A cysteine in a surface loop, the first of a metal-binding pair, is the landmark of this site on the bacterial copper chaperone CopZ. The binder is a helical miniprotein of 93 residues.

Target sequence: MATITLSVSGMSCNHCVTAIQTAVGELNGVKEVNVSLDKNEVAVSYDETAVAEDKIKAEIEDQGYEVN

Starting binder: SNQELAREKRLMEAAIRALELILEEEGEELSPESIEIAKLMIEEFKKLREAGLYSKRPLVEAIARLEKQYPELAEAAVEIRKKLVRYVRRLMQ

The two are predicted to dock like this:
Amino acid sequence: MATITLSVSGMSCNHCVTAIQTAVGELNGVKEVNVSLDKNEVAVSYDETAVAEDKIKAEIEDQGYEVN
Amino acid sequence: SNQELAREKRLMEAAIRALELILEEEGEELSPESIEIAKLMIEEFKKLREAGLYSKRPLVEAIARLEKQYPELAEAAVEIRKKLVRYVRRLMQ
């Protein structure tokens, strides 16, 4: 199990929190997704043998946000 | 570098064109809120272009500002963001 905290630009409201939590949470191997609008951060707990960090980043960017 | 600036300018033009294509190709299927926020995004991206701010971060932050300014459009904006990513990728190939 690993945890990563990603700096993410473009998040503004609870609708974007829901979109990111749903999209990233559905990835095989992801256990928990926490979005902080105040910090512009997405924290992800995941099984690093099942999903790569780059896949998590790509999923966030697919929702229309930028991982820094 | 001139190459990075050229790519950033292509990104801005692709983003504006993508929103136009979304309205043209999907407009009859879009909610009134989705149509409204897509038009506001076009106007905002044109302002960024005039200001010389071409990279992806200003674009995503501009959408965030519109979501805060028009909370009634925020849910639609989330959906338009996803379409925008797909269309921009198609145009940038």
């Amino acid at each position: 199990m690993a945890t990563i905290t990603l700096s993410v630009s473009g998040m503004s409201c609870n609708h974007c929190v829901t979109a990111i939590q749903t999209a990233v949470g559905e990835l095989n191997g992801v256990k928990e997704v926490n979005v902080s609008l105040d910090k512009n951060e997405v924290a992800v707990s995941y099984d690093e043998t099942a999903v790569a960090e780059d896949k998590i980043k790509a999923e966030i960017e697919d929702q229309g946000y930028e991982v820094n | 570098s001139n190459q990075e600036l050229a790519r950033e300018k292509r990104l801005m033009e692709a983003a504006i064109r993508a929103l136009e294509l979304i309205l043209e190709e999907e407009g009859e299927e879009l909610s009134p809120e989705s149509i409204e926020i897509a038009k506001l995004m076009i106007e905002e991206f044109k302002k960024l272009r005039e200001a010389g701010l071409y990279s992806k971060r200003p674009l995503v932050e501009a959408i965030a500002r519109l979501e805060k300014q028009y909370p009634e459009l925020a849910e639609a904006a989330v959906e338009i963001r996803k379409k925008l990513v797909r269309y921009v990728r198609r145009l940038m190939q």

The landmark, Cys13, lies in the target loop that begins at Ser9 and leads into the helix bearing His15 and Cys16. Alongside runs a second stretch, from the acidic Glu61 and Asp62 through Gly64 and Tyr65 to Glu66. The binder lays its third and fourth helices across both.

All structures and outcomes here are computed, so each verdict rests on a predicted interface and none on an experiment. Each mutant is made from the incumbent, the best design so far, and compared with it. Substitutions always refer to the binder.

## R90A

R90A leaves the modelled interface essentially unchanged. The binder's Arg90, near the end of helix 4, has no lasting contact with the target, and neither does the alanine. A long, charged side chain appears dispensable here. The starting design remains the incumbent.

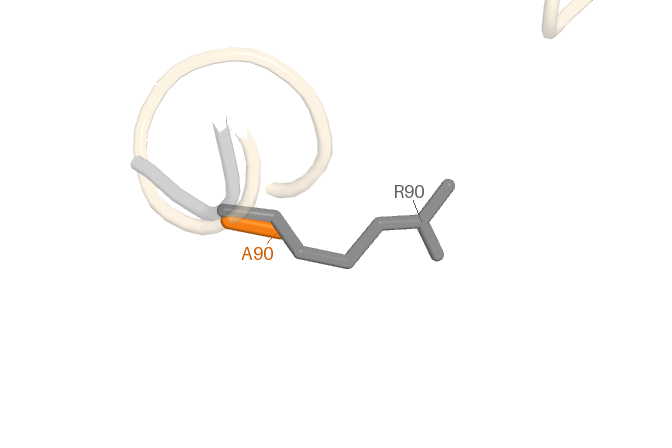
R90A, with no target residue near enough to draw; close-ups show the old side chain in gray, the new one in orange and target residues in blue. Dashes in these pictures mark polar contacts in a single prediction; some don't hold up in repeat predictions, and the text doesn't count them.

## V60N

With V60N, the modelled interface deteriorates sharply. The binder's Val60, on helix 3, rests against the target's Ser9, Gly10 and Tyr65. Glycine has no side chain, so a small nonpolar group can lie close to its backbone and to the neighbouring ring. Asparagine is similar in size but brings an amide that needs hydrogen-bond partners, a plausible mismatch. The mutant cannot be placed reliably on the target, and valine stays.

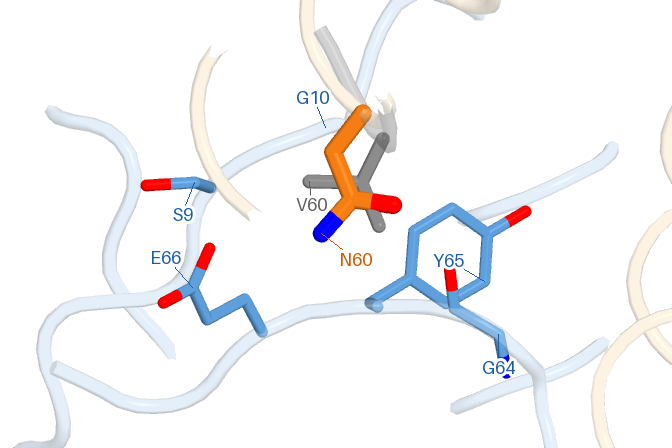
V60N beside the target's Ser9, Gly10, Gly64, Tyr65 and Glu66.

## R89N

The modelled interface holds steady under R89N. The binder's Arg89, on helix 4, forms a salt bridge with the target's Asp62, whereas the shorter, neutral asparagine makes no persistent contact. An ion pair at the edge of an interface competes with water, which may be why this one can go at no evident cost. The incumbent is retained.

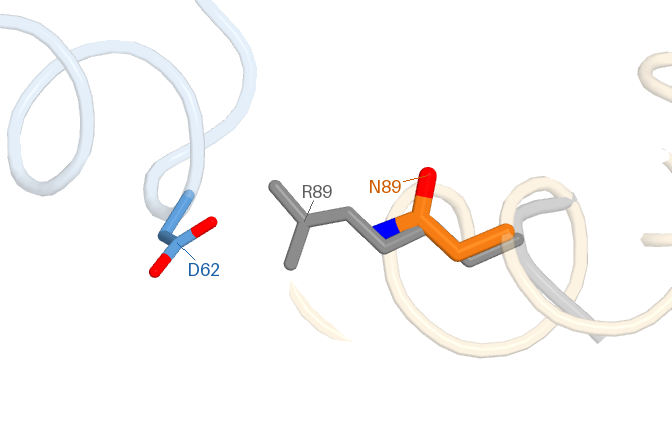
R89N and the target's Asp62.

## E61K

E61K makes the modelled interface deteriorate markedly. The binder's Glu61, on helix 3, only grazes the target's Ser9 and Gly10, and lysine grazes Ser9 alone. The binder's Arg57 even gains a salt bridge with the target's Glu66. These contacts do not explain so large a setback. The glutamate may matter through its charge or its support of the binder's own helix, and it is kept.

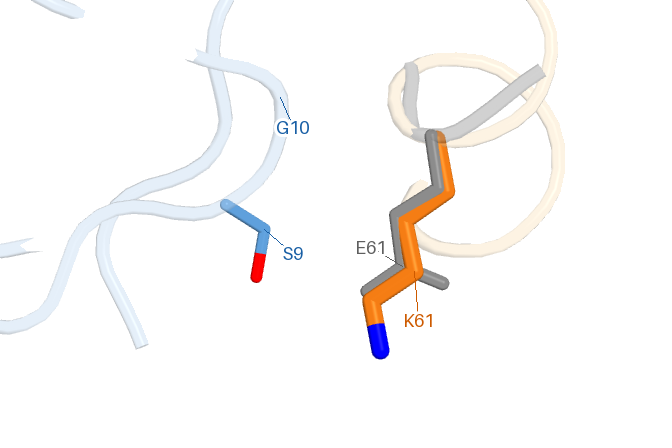
E61K near the target's Ser9 and Gly10.

## R81W

Under R81W, the modelled interface deteriorates severely. The binder's Arg81 reaches from helix 4 to hydrogen-bond with the backbone of the target's Gly10 and Gly64, while lying against Tyr65. It thus links both stretches of the site. Tryptophan offers a broad ring, but its single donor is unlikely to replace a guanidinium group on a flexible stalk. No dependable binding geometry emerges, and the substitution is dropped.

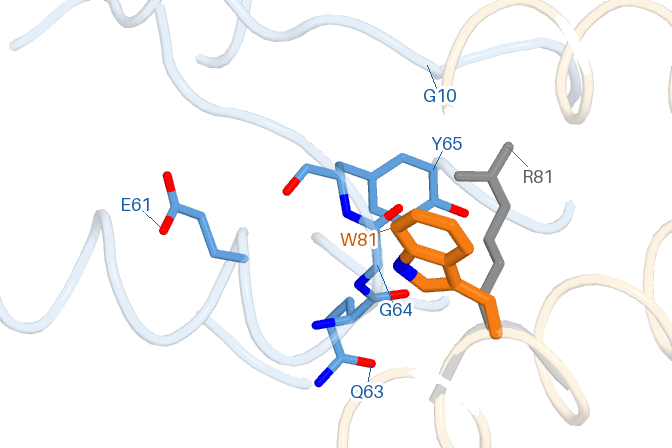
R81W laid onto the earlier design's pose, with the target's Gly10, Gln63, Gly64 and Tyr65.

## V60K

The modelled interface deteriorates greatly with V60K, and the binder's placement becomes uncertain. Lysine puts a long, charged chain where valine meets the target's Ser9, Gly10 and Tyr65. The target's Glu66 is nearby, but its opposite charge brings no rescue. As with asparagine, a polar group probably suits this close-fitting spot poorly. Valine remains.

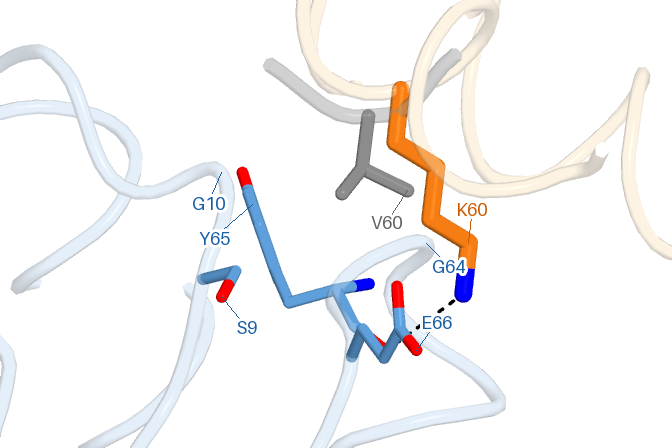
V60K among the target's Ser9, Gly10, Gly64, Tyr65 and Glu66.

## R81P

R81P causes the modelled interface to deteriorate steeply, leaving no trustworthy arrangement of the two proteins. Proline cannot donate the hydrogen bonds that arginine makes to the target's Gly10 and Gly64, and it may also distort helix 4. Since tryptophan fares badly too, the simplest reading is that arginine's own interactions are needed. The incumbent stands.

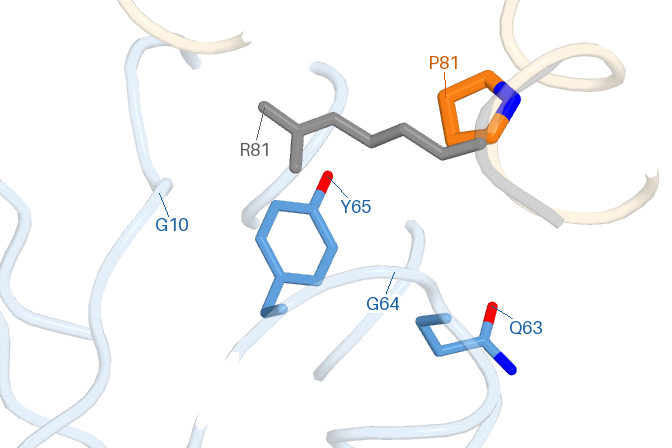
R81P laid onto the earlier design's pose, with the target's Gly10, Gln63, Gly64 and Tyr65.

## V60S

When V60S is introduced, the modelled interface deteriorates by a wide margin. Serine only brushes the target's Ser9, Gly10, Gly64 and Tyr65, in place of valine's firmer contact. Being small is evidently not enough. All the replacements tried here are polar, which suggests that the site favors valine's compact hydrocarbon surface. Serine is not adopted.

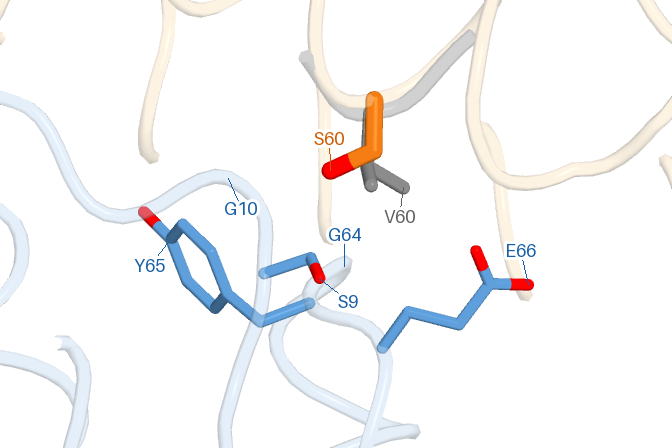
V60S facing the target's Ser9, Gly10, Gly64, Tyr65 and Glu66.

## V85R

With V85R, the modelled interface deteriorates heavily. The binder's Val85, on helix 4, sits against the target's Asp62. Arginine contacts both Glu61 and Asp62 of the target and forms salt bridges with them, but the backbone hydrogen bond between the binder's Arg57 and the target's Glu66 disappears. Accommodating the long side chain may shift the binder enough to outweigh the attractive charge pairing. Valine is retained.

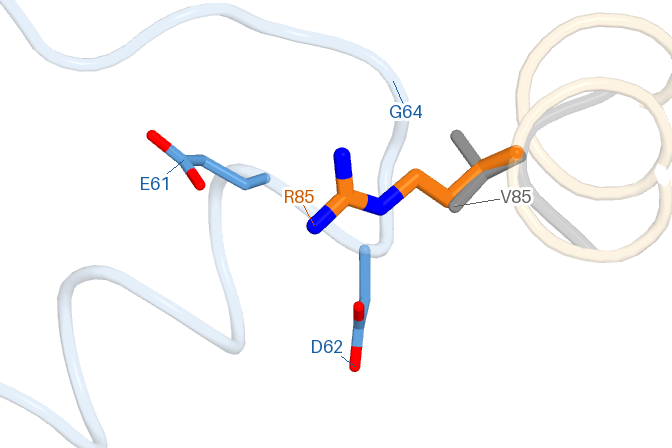
V85R beside the target's Glu61, Asp62 and Gly64.

## E61H

E61H sees the modelled interface deteriorate substantially. Histidine skims the target's Ser9 and Gly10 much as glutamate does, and the losses appear elsewhere on helix 3. The binder's Arg57 gives up its backbone hydrogen bond to the target's Glu66, and Val60 loses its fit against Gly10 and Tyr65. Lysine and histidine both remove a carboxylate, so that group may help seat the helix indirectly. The starting design is still the incumbent.

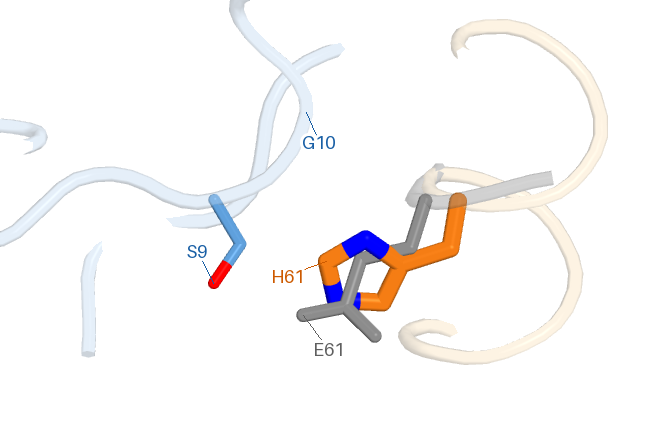
E61H near the target's Ser9 and Gly10.

## A77S

The modelled interface improves with A77S. Neither alanine nor serine at this helix 4 position keeps up any contact with the target, so direct interactions do not account for the gain. The added hydroxyl might subtly adjust the helix that carries the binder's Val78 and Arg81, though this is conjecture. The mutant becomes the incumbent.

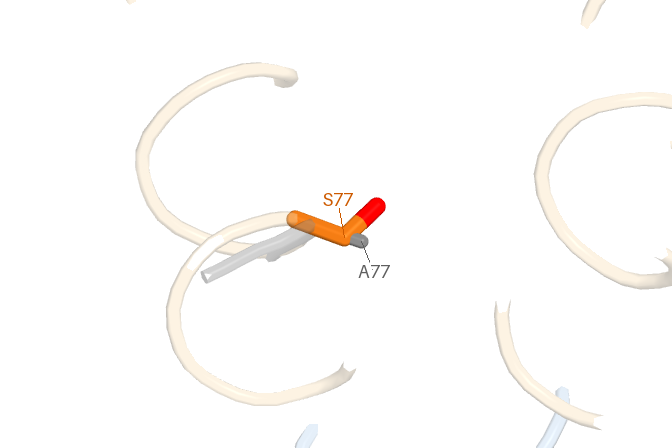
A77S, with no target residue near enough to draw.

## K82P

K82P, made on top of A77S, improves the modelled interface. The binder's Lys82 leans against the target's Gln63, and proline does the same, so the contacts offer no clear explanation. Proline usually disrupts a helix, but here its compact ring or a small bend may suit the way helix 4 meets the target. The new incumbent is A77S+K82P.

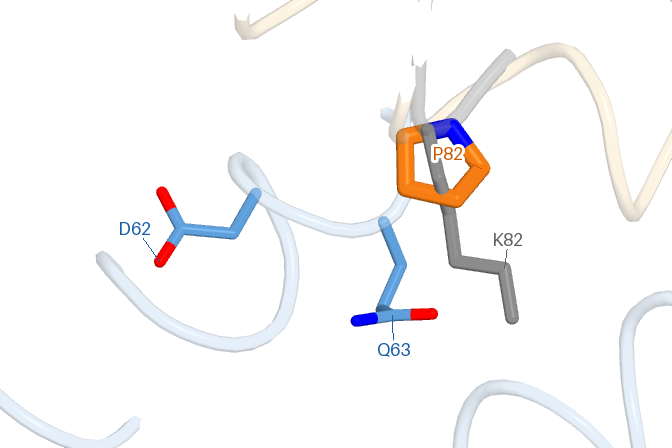
K82P beside the target's Asp62 and Gln63.

## V85I

V85I has no appreciable effect on the modelled interface. Isoleucine preserves valine's contact with the target's Asp62 and extends to Gly64. Taken with the arginine mutant, this suggests that the position accepts a modest, branched hydrocarbon but gains little from extra reach. The incumbent keeps its valine.

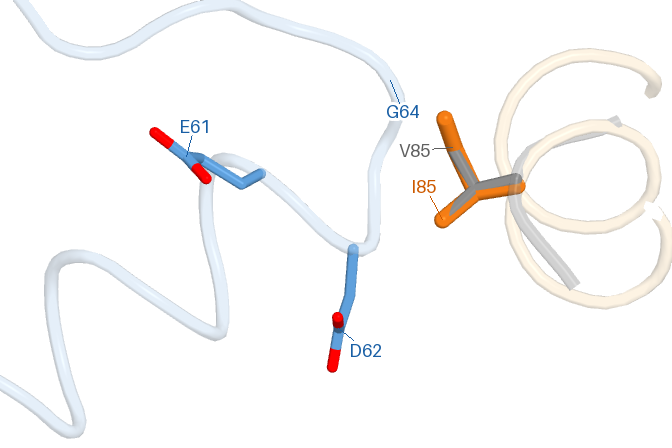
V85I with the target's Glu61, Asp62 and Gly64.

## E67K

Following E67K, the modelled interface deteriorates drastically. The binder's Glu67, on helix 3, lies against the target's Ser12 and hydrogen-bonds to it, just before the landmark cysteine. Lysine reverses the charge and turns an acceptor into a donor, and the complex no longer settles into a credible arrangement. This part of the loop probably favors a carboxylate, and Glu67 stays.

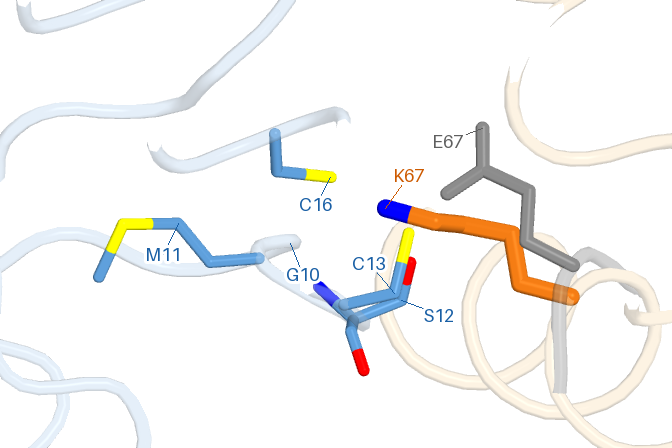
E67K laid onto the earlier design's pose, with the target's Gly10, Met11, Ser12, Cys13 and Cys16.

## K68R

The modelled interface is much the same after K68R. The binder's Lys68, on helix 3, rests on the target's Ser12, while arginine makes only glancing contact with Met11 and Ser12. Both are long and positive, and the exact fit seems to matter little. A77S+K82P remains the incumbent.

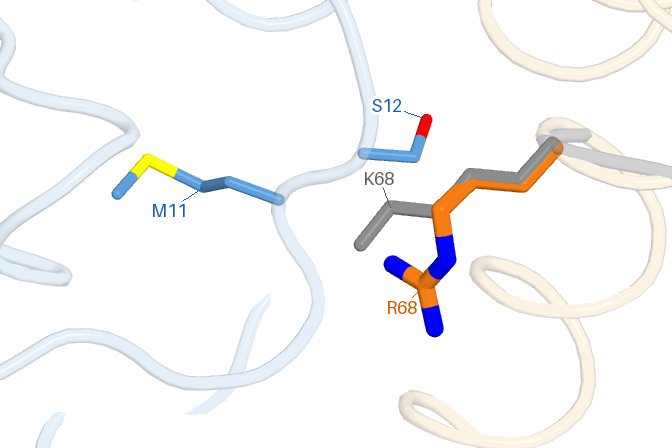
K68R near the target's Met11 and Ser12.

## V60S in the A77S+K82P background

Applied to this incumbent, V60S makes the modelled interface deteriorate sharply. Serine has only faint contact with the target's Ser9, Gly10, Gly64, Tyr65 and Glu66. The binder's Lys56 also loses its salt bridges to the target's Glu61 and Glu66, and Arg81 no longer lies against Gly64. Valine therefore seems to steady interactions on both helices, and it is kept.

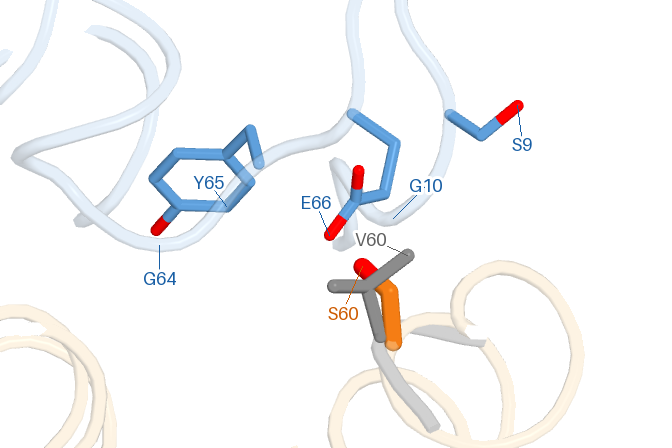
V60S in the A77S+K82P background, with the target's Ser9, Gly10, Gly64, Tyr65 and Glu66.

## The resulting design

The best design overall is A77S+K82P. Its interface is predicted with confidence and is greatly improved over that of the starting design.

Final binder: SNQELAREKRLMEAAIRALELILEEEGEELSPESIEIAKLMIEEFKKLREAGLYSKRPLVEAIARLEKQYPELAEASVEIRPKLVRYVRRLMQ

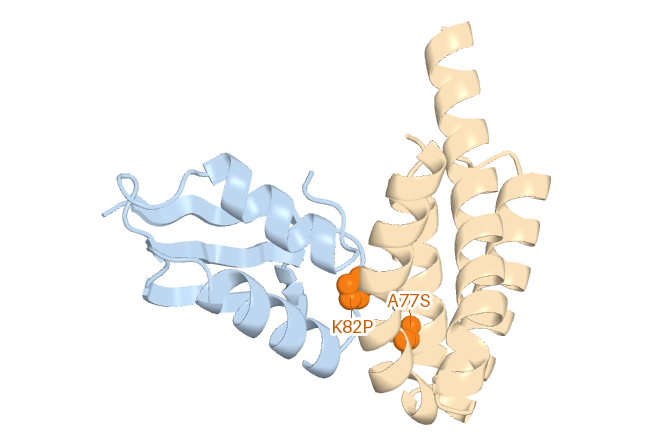
The whole final complex, with the target in pale blue, the binder in pale orange and the side chains changed by A77S+K82P as orange spheres.

## What CopZ asks of a binder

The predictions favor a compact nonpolar side chain at binder position 60, against the target's Ser9, Gly10 and Tyr65. They favor arginine at 81, hydrogen-bonded to the backbone of the target's Gly10 and Gly64, and glutamate at 67, paired with the target's Ser12. The binder's Glu61 is also worth preserving despite its slight contact. Valine or isoleucine serves at 85, and serine at 77 and proline at 82 help for reasons the contacts leave open.

Binder positions 68, 89 and 90 tolerate the substitutions tried. The binder's Glu75 and Val78 meet the target's His15, with Val78 also touching Cys16, but their importance is untested, as is that of Lys56, Arg57 and Ala64.

The models argue against polar residues at binder position 60, tryptophan or proline at 81, lysine or histidine at 61, lysine at 67 and arginine at 85. Even beside the target's acidic patch, they favor preserving the close fit around its glycines over adding salt bridges.